Replacements in a minibinder against a Brachyspira reverse transcriptase domain-containing protein

Target sequence (possibly one domain of the protein): MPDPLEDEGIEREVEKILLLGNDDENSLNMLDNLRRAILDLNLDLSIKYTDSKGTMSYYGVMTLPALIVNDELISYGEVLDREKIVNILKEKL

Starting binder: SSEKLRSLFMRLFDTAEKGDDKEGERIIKEIAKRLEGVSEKLAIKHLRRMFKNFKKQPEKFSKEKIEKAIKEADENFENYLENIIEGVKEDERQ

A model of the two together, with the target as the first chain:
Amino acid sequence: MPDPLEDEGIEREVEKILLLGNDDENSLNMLDNLRRAILDLNLDLSIKYTDSKGTMSYYGVMTLPALIVNDELISYGEVLDREKIVNILKEKL
Amino acid sequence: SSEKLRSLFMRLFDTAEKGDDKEGERIIKEIAKRLEGVSEKLAIKHLRRMFKNFKKQPEKFSKEKIEKAIKEADENFENYLENIIEGVKEDERQ
């Protein structure tokens, strides 16, 4: 059995809410929808917003925007509306 | 070639949906041999993590969704390959 401590993998923080996006309209609309959904649920959480290629690779993301919640890929290549995000966050958090 | 890599990734997604670990490992090694500019050993390790993630969420990586993404932008798959190569290089730098 290998050592249960993985060297570099353990040092990466697992964000509760991670949004992969860039400066295009779809990414920014998704970010706005996500912010509003967080407010609707009165959650005290921040969004990690990044366009890191290594992060895209790690999660297998081919198209943006992409939403990851608690290390689980929720969607990619689409803009989720506010209500759908609220329901997703209720389920995953 | 990019066309061969695309075919291998489509098969990998299908294999993850079926949960066939033995076939998945075979495809991962074939992809790793074709990724230029990166350690084959580290590419295998990175691809294994991706495959594990694909298996957890097969509906996110269905053939229909992947083909739609590629059709919407001819460059999406090439960018995907570059992202994978960069991810392996990040692993290399420790």
């Amino acid at each position: 059995m290998p050592d249960p401590l993985e060297d570099e993998g353990i040092e990466r923080e697992v964000e509760k809410i991670l949004l992969l996006g860039n400066d295009d309209e779809n990414s920014l609309n998704m970010l706005d929808n996500l912010r509003r959904a967080i407010l609707d649920l009165n959650l005290d959480l921040s969004i990690k917003y990044t366009d890191s290629k290594g992060t895209m690779s790690y999660y297998g993301v081919m198209t943006l925007p992409a939403l990851i919640v608690n290390d689980e890929l929720i969607s990619y290549g689409e803009v989720l509306d506010r209500e759908k995000i609220v329901n997703i966050l209720k389920e995953k958090l | 070639s990019s066309e061969k890599l695309r075919s291998l990734f489509m098969r990998l997604f299908d294999t993850a949906e079926k949960g066939d670990d033995k076939e998945g490992e075979r495809i991962i090694k074939e992809i790793a041999k074709r990724l230029e500019g990166v350690s084959e050993k580290l590419a295998i390790k990175h691809l294994r993590r991706m495959f594990k993630n694909f298996k957890k969420q097969p509906e996110k990586f269905s053939k229909e969704k992947i083909e739609k993404a590629i059709k919407e932008a001819d460059e999406n798959f090439e960018n995907y390959l570059e992202n994978i190569i960069e991810g392996v290089k990040e692993d290399e730098r420790q």

Every structure and effect described here is predicted by computer rather than measured.

1. P58->A replaces a helix 3 proline with no steady target contact. Built from the starting design, this mutant is predicted to be much the stronger binder and becomes the reference. A58 makes no steady contact either, but the pose shifts: binder K45 gains a backbone-to-backbone hydrogen bond with target I10, while binder R49 and H46 settle against target I10 and Y58, respectively. Removing proline may relax the helix and let it dock differently.

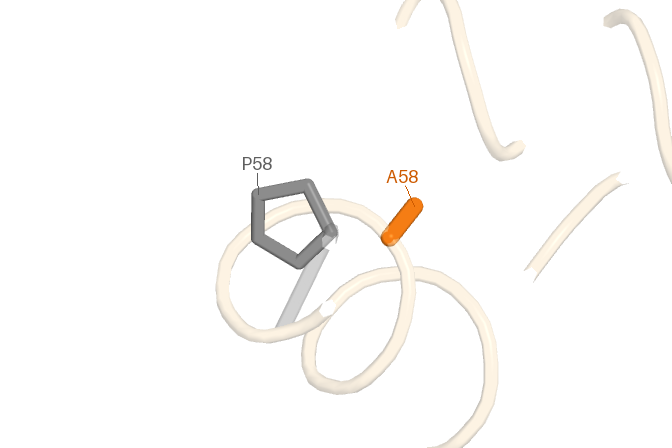
P58->A, with the old side chain gray and the new one orange; target residues, blue in close-ups, are too distant to appear here. Only one of the repeated predictions is pictured each time, with dashes for its possible hydrogen bonds; the text follows the consensus of the predictions, so the two can differ.

2. D91->E lengthens a helix 5 acid that rests on target I10 and forms a salt bridge with target R12. The mutant is predicted to bind far worse. E91 holds neither contact, the pose shifts, and binder K45 and R49 lose their hydrogen bonds to target I10. With charge unchanged, the extra length is the likely problem.

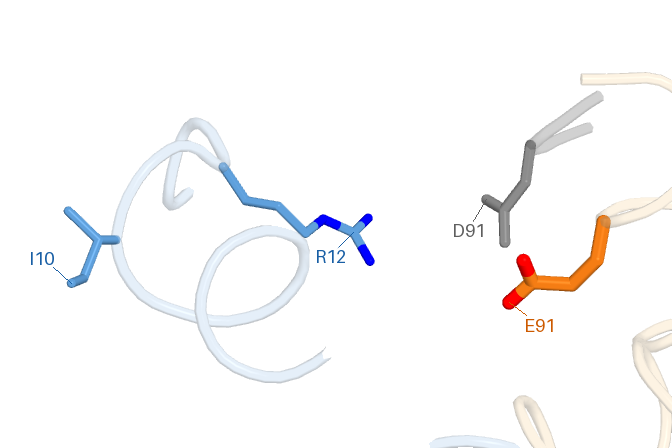
D91->E beside target I10 and R12.

3. H46->F replaces a helix 3 histidine that hydrogen-bonds to target S57 and lies against both it and Y58. The modelled mutant looks like a far worse binder than the reference. F46 keeps only target Y58, and the binder shifts, losing hydrogen bonds to target I10. Phenylalanine lacks histidine's ring nitrogens, so the bond to target S57 probably helps position this helix.

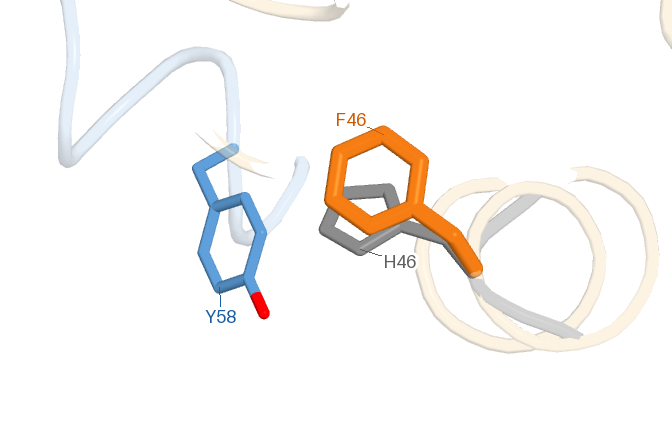
H46->F near target Y58, with the old binder laid onto the new pose.

4. F51->L shrinks a helix 3 side chain that touches target L5. The mutant is predicted to be neither stronger nor weaker than the reference, which stays. L51 has no steady contact, while binder K60 picks up target I74. The contact with target L5 seems dispensable, or its loss is offset.

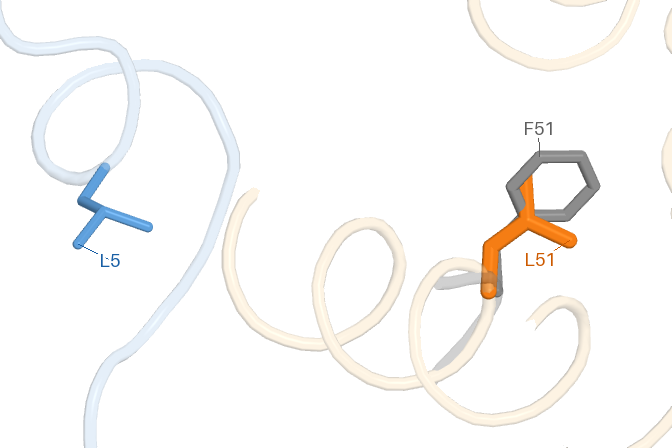
F51->L beside target L5.

5. A69->S adds a hydroxyl where helix 4 meets target Y76. The mutant is predicted to bind better and becomes the reference. S69 hydrogen-bonds to that tyrosine, and binder E72 gains contact with target M62. Serine probably suits the spot by offering a polar partner with little added bulk.

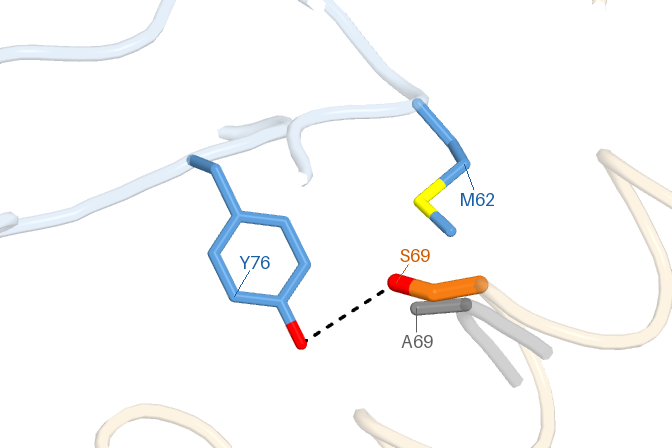
A69->S with target M62 and Y76.

6. Q57->K, E72->Y and D91->E come together. Q57, in helix 3, hydrogen-bonds to the target backbone at Y59 and G60 and touches L73; E72, in helix 4, lies against target M62 and T63; D91 holds target I10 and R12. In the prediction, this looks like a far worse binder than the reference. K57 trades target Y59 for Y76, Y72 keeps the same partners, and E91 loses both of its own. Mutant 2 makes D91->E the main suspect.

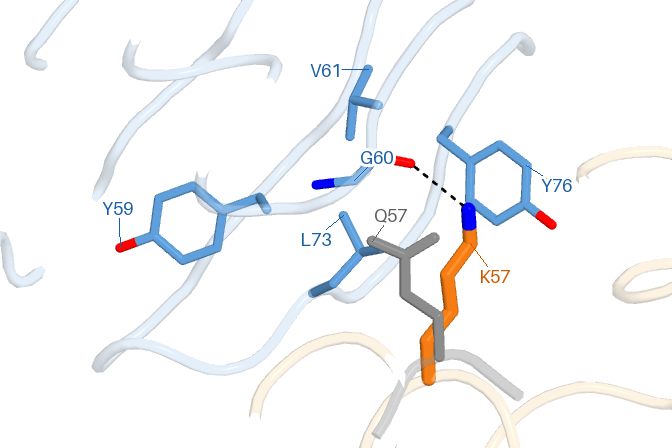
Q57->K among target Y59, G60, L73 and Y76.

7. D21->T, at a helix 2 position without steady target contact, joins E72->Y at target M62 and T63 and D91->E at target I10 and R12. Built from the reference, this is computed to be much the weaker binder. T21 stays free and Y72 keeps only target M62. E91 retains both partners this time, yet binder K45 still loses its backbone bond to target I10. Perhaps glutamate can reach these partners only by disturbing that pairing.

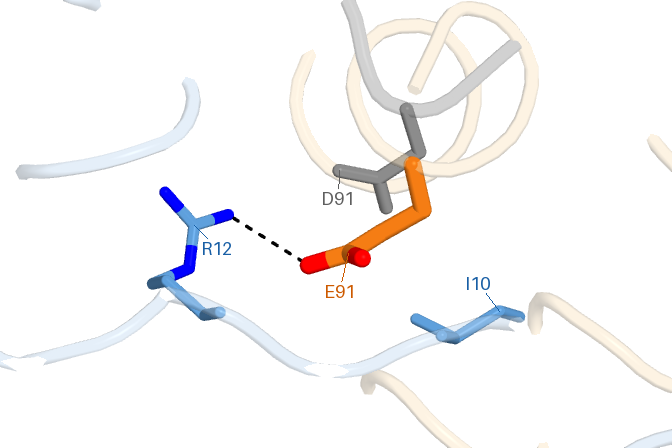
D91->E with target I10 and R12.

8. D91->E now comes alone on the S69 reference, where the aspartate contacts target I10 and R12. The mutant is expected to bind far worse. E91 disengages, and binder K45 and R49 lose their bonds to target I10. This replacement alone could therefore account for mutants 6 and 7.

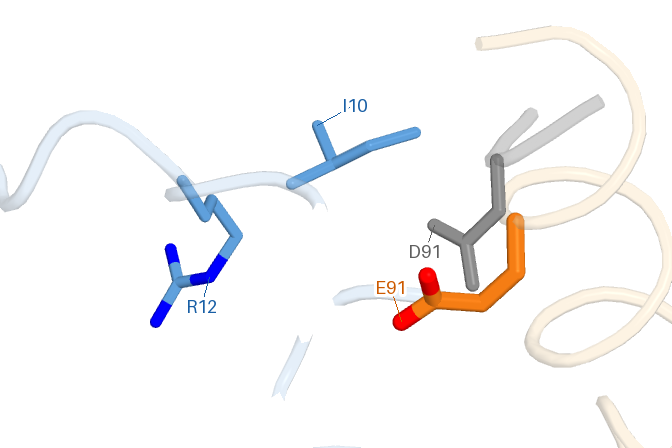
D91->E next to target I10 and R12.

9. N79->E puts an acid at a helix 5 position that only grazes target K53. The modelled mutant looks like a worse binder than the reference. E79 forms a salt bridge with that lysine, but binder F13 and F54 leave target M62, and binder Q57 loses its bond to target G60. The new charge pair apparently fails to repay those losses.

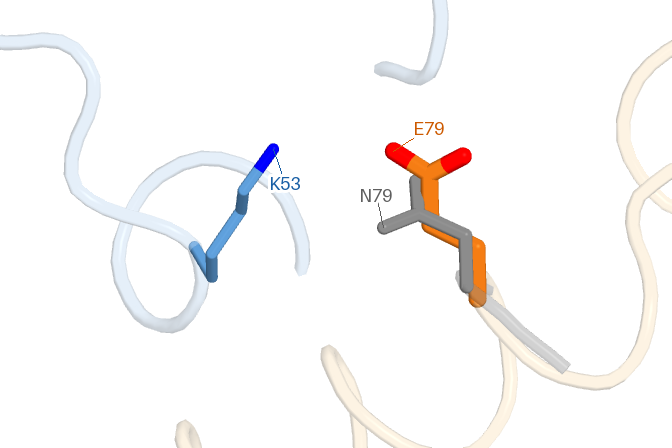
N79->E beside target K53.

10. A73->P replaces a helix 4 alanine nestled against target M62. Compared with the reference, the mutant is predicted to be the weaker binder by a wide margin. P73 has no steady contact, the pose shifts, and hydrogen bonds to target I10 break. Proline lacks the backbone NH a helix needs, so it probably distorts this one.

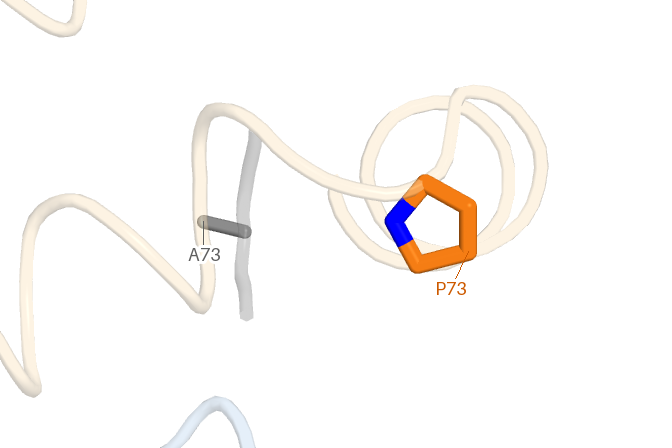
A73->P, with the old binder laid onto the new pose and no target residue near enough to draw.

11. D21->T, Q57->K and N79->E are combined. D21 has no steady partner, Q57 contacts target Y59, G60 and L73, and N79 brushes target K53. The mutant is predicted to bind about as well, and the reference stays. T21 hydrogen-bonds to target D3 and touches L5, K57 again trades target Y59 for Y76, and E79 leans on target M62, which binder F13 and F54 release. Gains and losses may cancel.

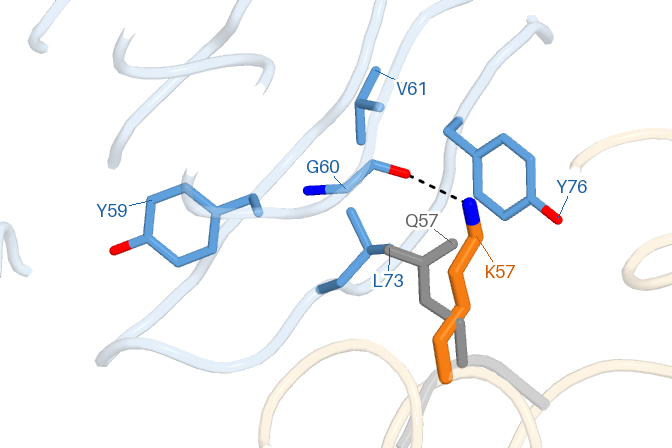
Q57->K with target Y59, G60, L73 and Y76.

12. D14->Q, R49->P and D91->V span three helices. D14, in helix 1, has no steady contact. R49, in helix 3, bonds to the backbone of target I10, lies against I10 and Y58, and pairs with target E11. D91 holds target I10 and R12. As computed, this looks like a worse binder than the reference. Q14 stays free, P49 touches target G9, I10 and Y58, and V91 touches target I10, but both salt bridges vanish. Lost polar contacts or a proline-strained helix could be responsible.

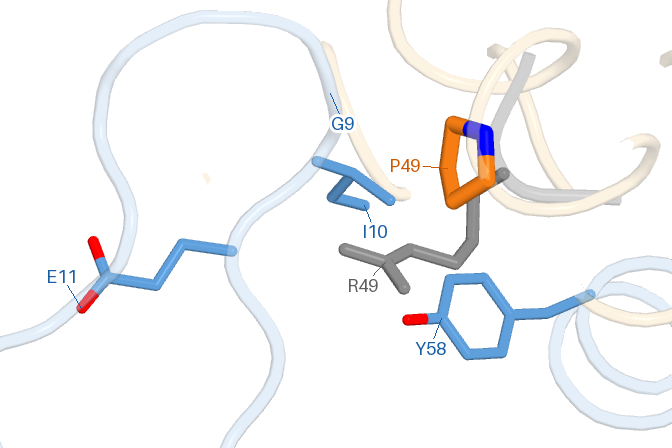
R49->P among target G9, I10, E11 and Y58.

13. K45->E and K52->F in helix 3 accompany E82->A in helix 5. K45 touches target I10 and pairs with its backbone, K52 skims target E6, and E82 forms a salt bridge with target K53. Made from the reference, the mutant is predicted to be a far weaker binder. E45 keeps only the backbone bond, F52 meets target E8, and A82 contacts nothing steadily. Removing two lysines beside an acidic target stretch may hurt, as may losing the salt bridge, but these effects cannot be separated.

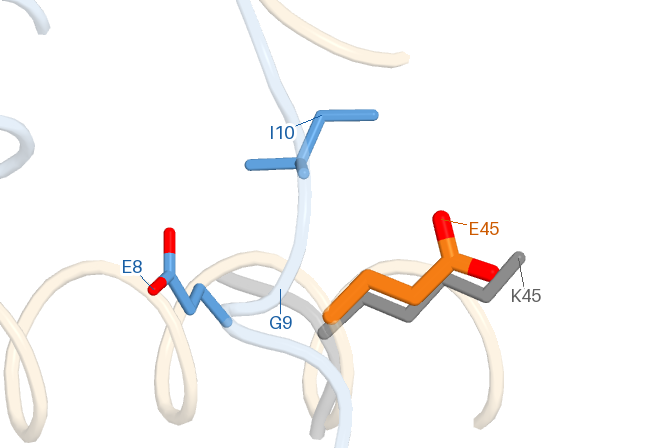
K45->E near target E8, G9 and I10.

14. E72->Y, N79->E and Y80->I alter helices 4 and 5. E72 touches target M62 and T63, N79 grazes target K53, and Y80 rests on target M62. The mutant is predicted to bind better and becomes the reference. Y72 and I80 keep their predecessors' partners, while E79 just reaches target M62. The contacts hardly explain the gain. A better hydrophobic fit around the methionine is plausible, but no single replacement can take credit.

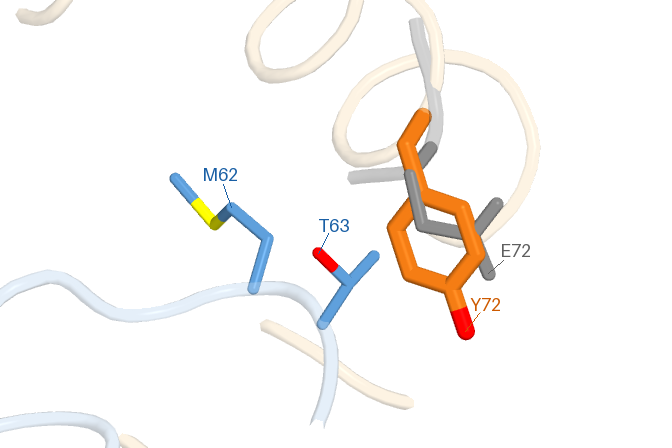
E72->Y beside target M62 and T63.

15. D91->E is made on this new reference, where the aspartate still contacts target I10 and R12. The modelled mutant looks like a worse binder. E91 only brushes target I10, and the backbones of binder K45 and G87 lose their bonds to target I10 and R12, respectively. The longer acid again seems to unsettle this target loop.

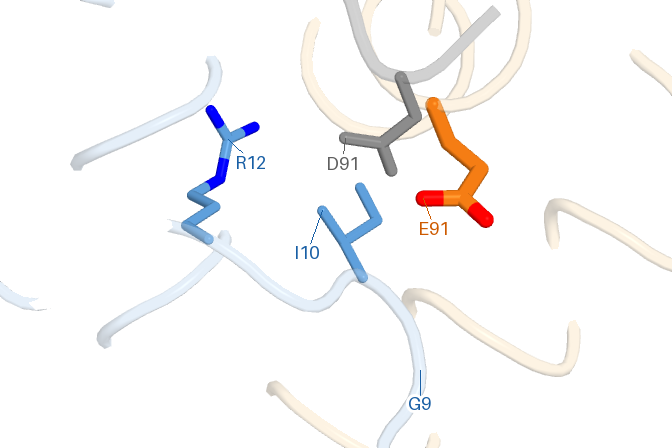
D91->E with target G9, I10 and R12.

16. E90->L replaces a helix 5 acid that pairs with target R12 and hydrogen-bonds to target S52. Against the reference, the mutant is predicted to be much the weaker binder. L90 makes only glancing contact with target G54 and T55, and binder K45 and R49 lose their bonds to target I10. Leucine can supply neither of glutamate's polar interactions, which probably help hold the loop against the binder.

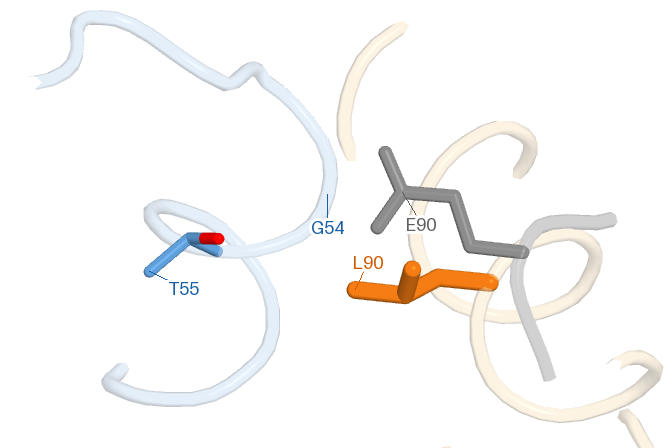
E90->L near target G54 and T55, with the old binder laid onto the new pose.

The best design is mutant 14, carrying P58->A, A69->S, E72->Y, N79->E and Y80->I. It is predicted to bind far better than the start, with a confidently modelled interface.

Final binder: SSEKLRSLFMRLFDTAEKGDDKEGERIIKEIAKRLEGVSEKLAIKHLRRMFKNFKKQAEKFSKEKIEKSIKYADENFEEILENIIEGVKEDERQ

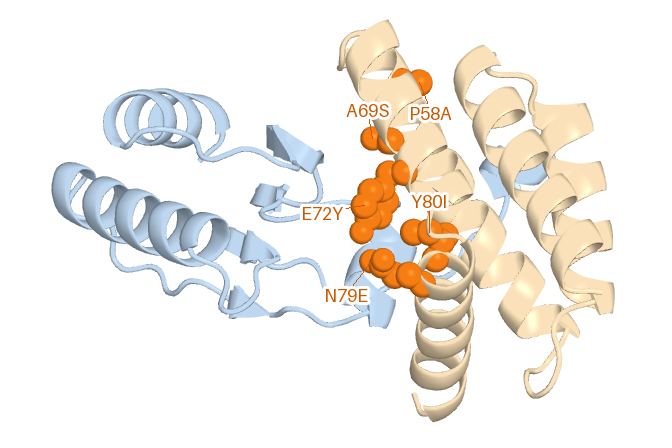
The final complex, with the target pale blue, the binder pale orange and side chains that differ from the start as orange spheres.

The predictions favor a binder that holds the target's G9 to R12 loop. That means binder K45 pairing with the backbone of target I10, an arginine at binder 49 for target E11, and glutamate at binder 90 and the shorter aspartate at 91 for target R12. They also favor hydrogen-bonding side chains at binder 46 (histidine, for target S57) and 69 (serine, for target Y76). In the best model, binder F13, F54, Y72, A73 and I80 give target M62 a largely hydrophobic surround.

The predictions argue against proline at binder 58 or 73, glutamate at 91, and nonpolar replacements at 46 or 90. An added salt bridge does not ensure better predicted binding either: binder E79 forms one when introduced alone yet fares worse, and it is carried forward only alongside Y72 and I80.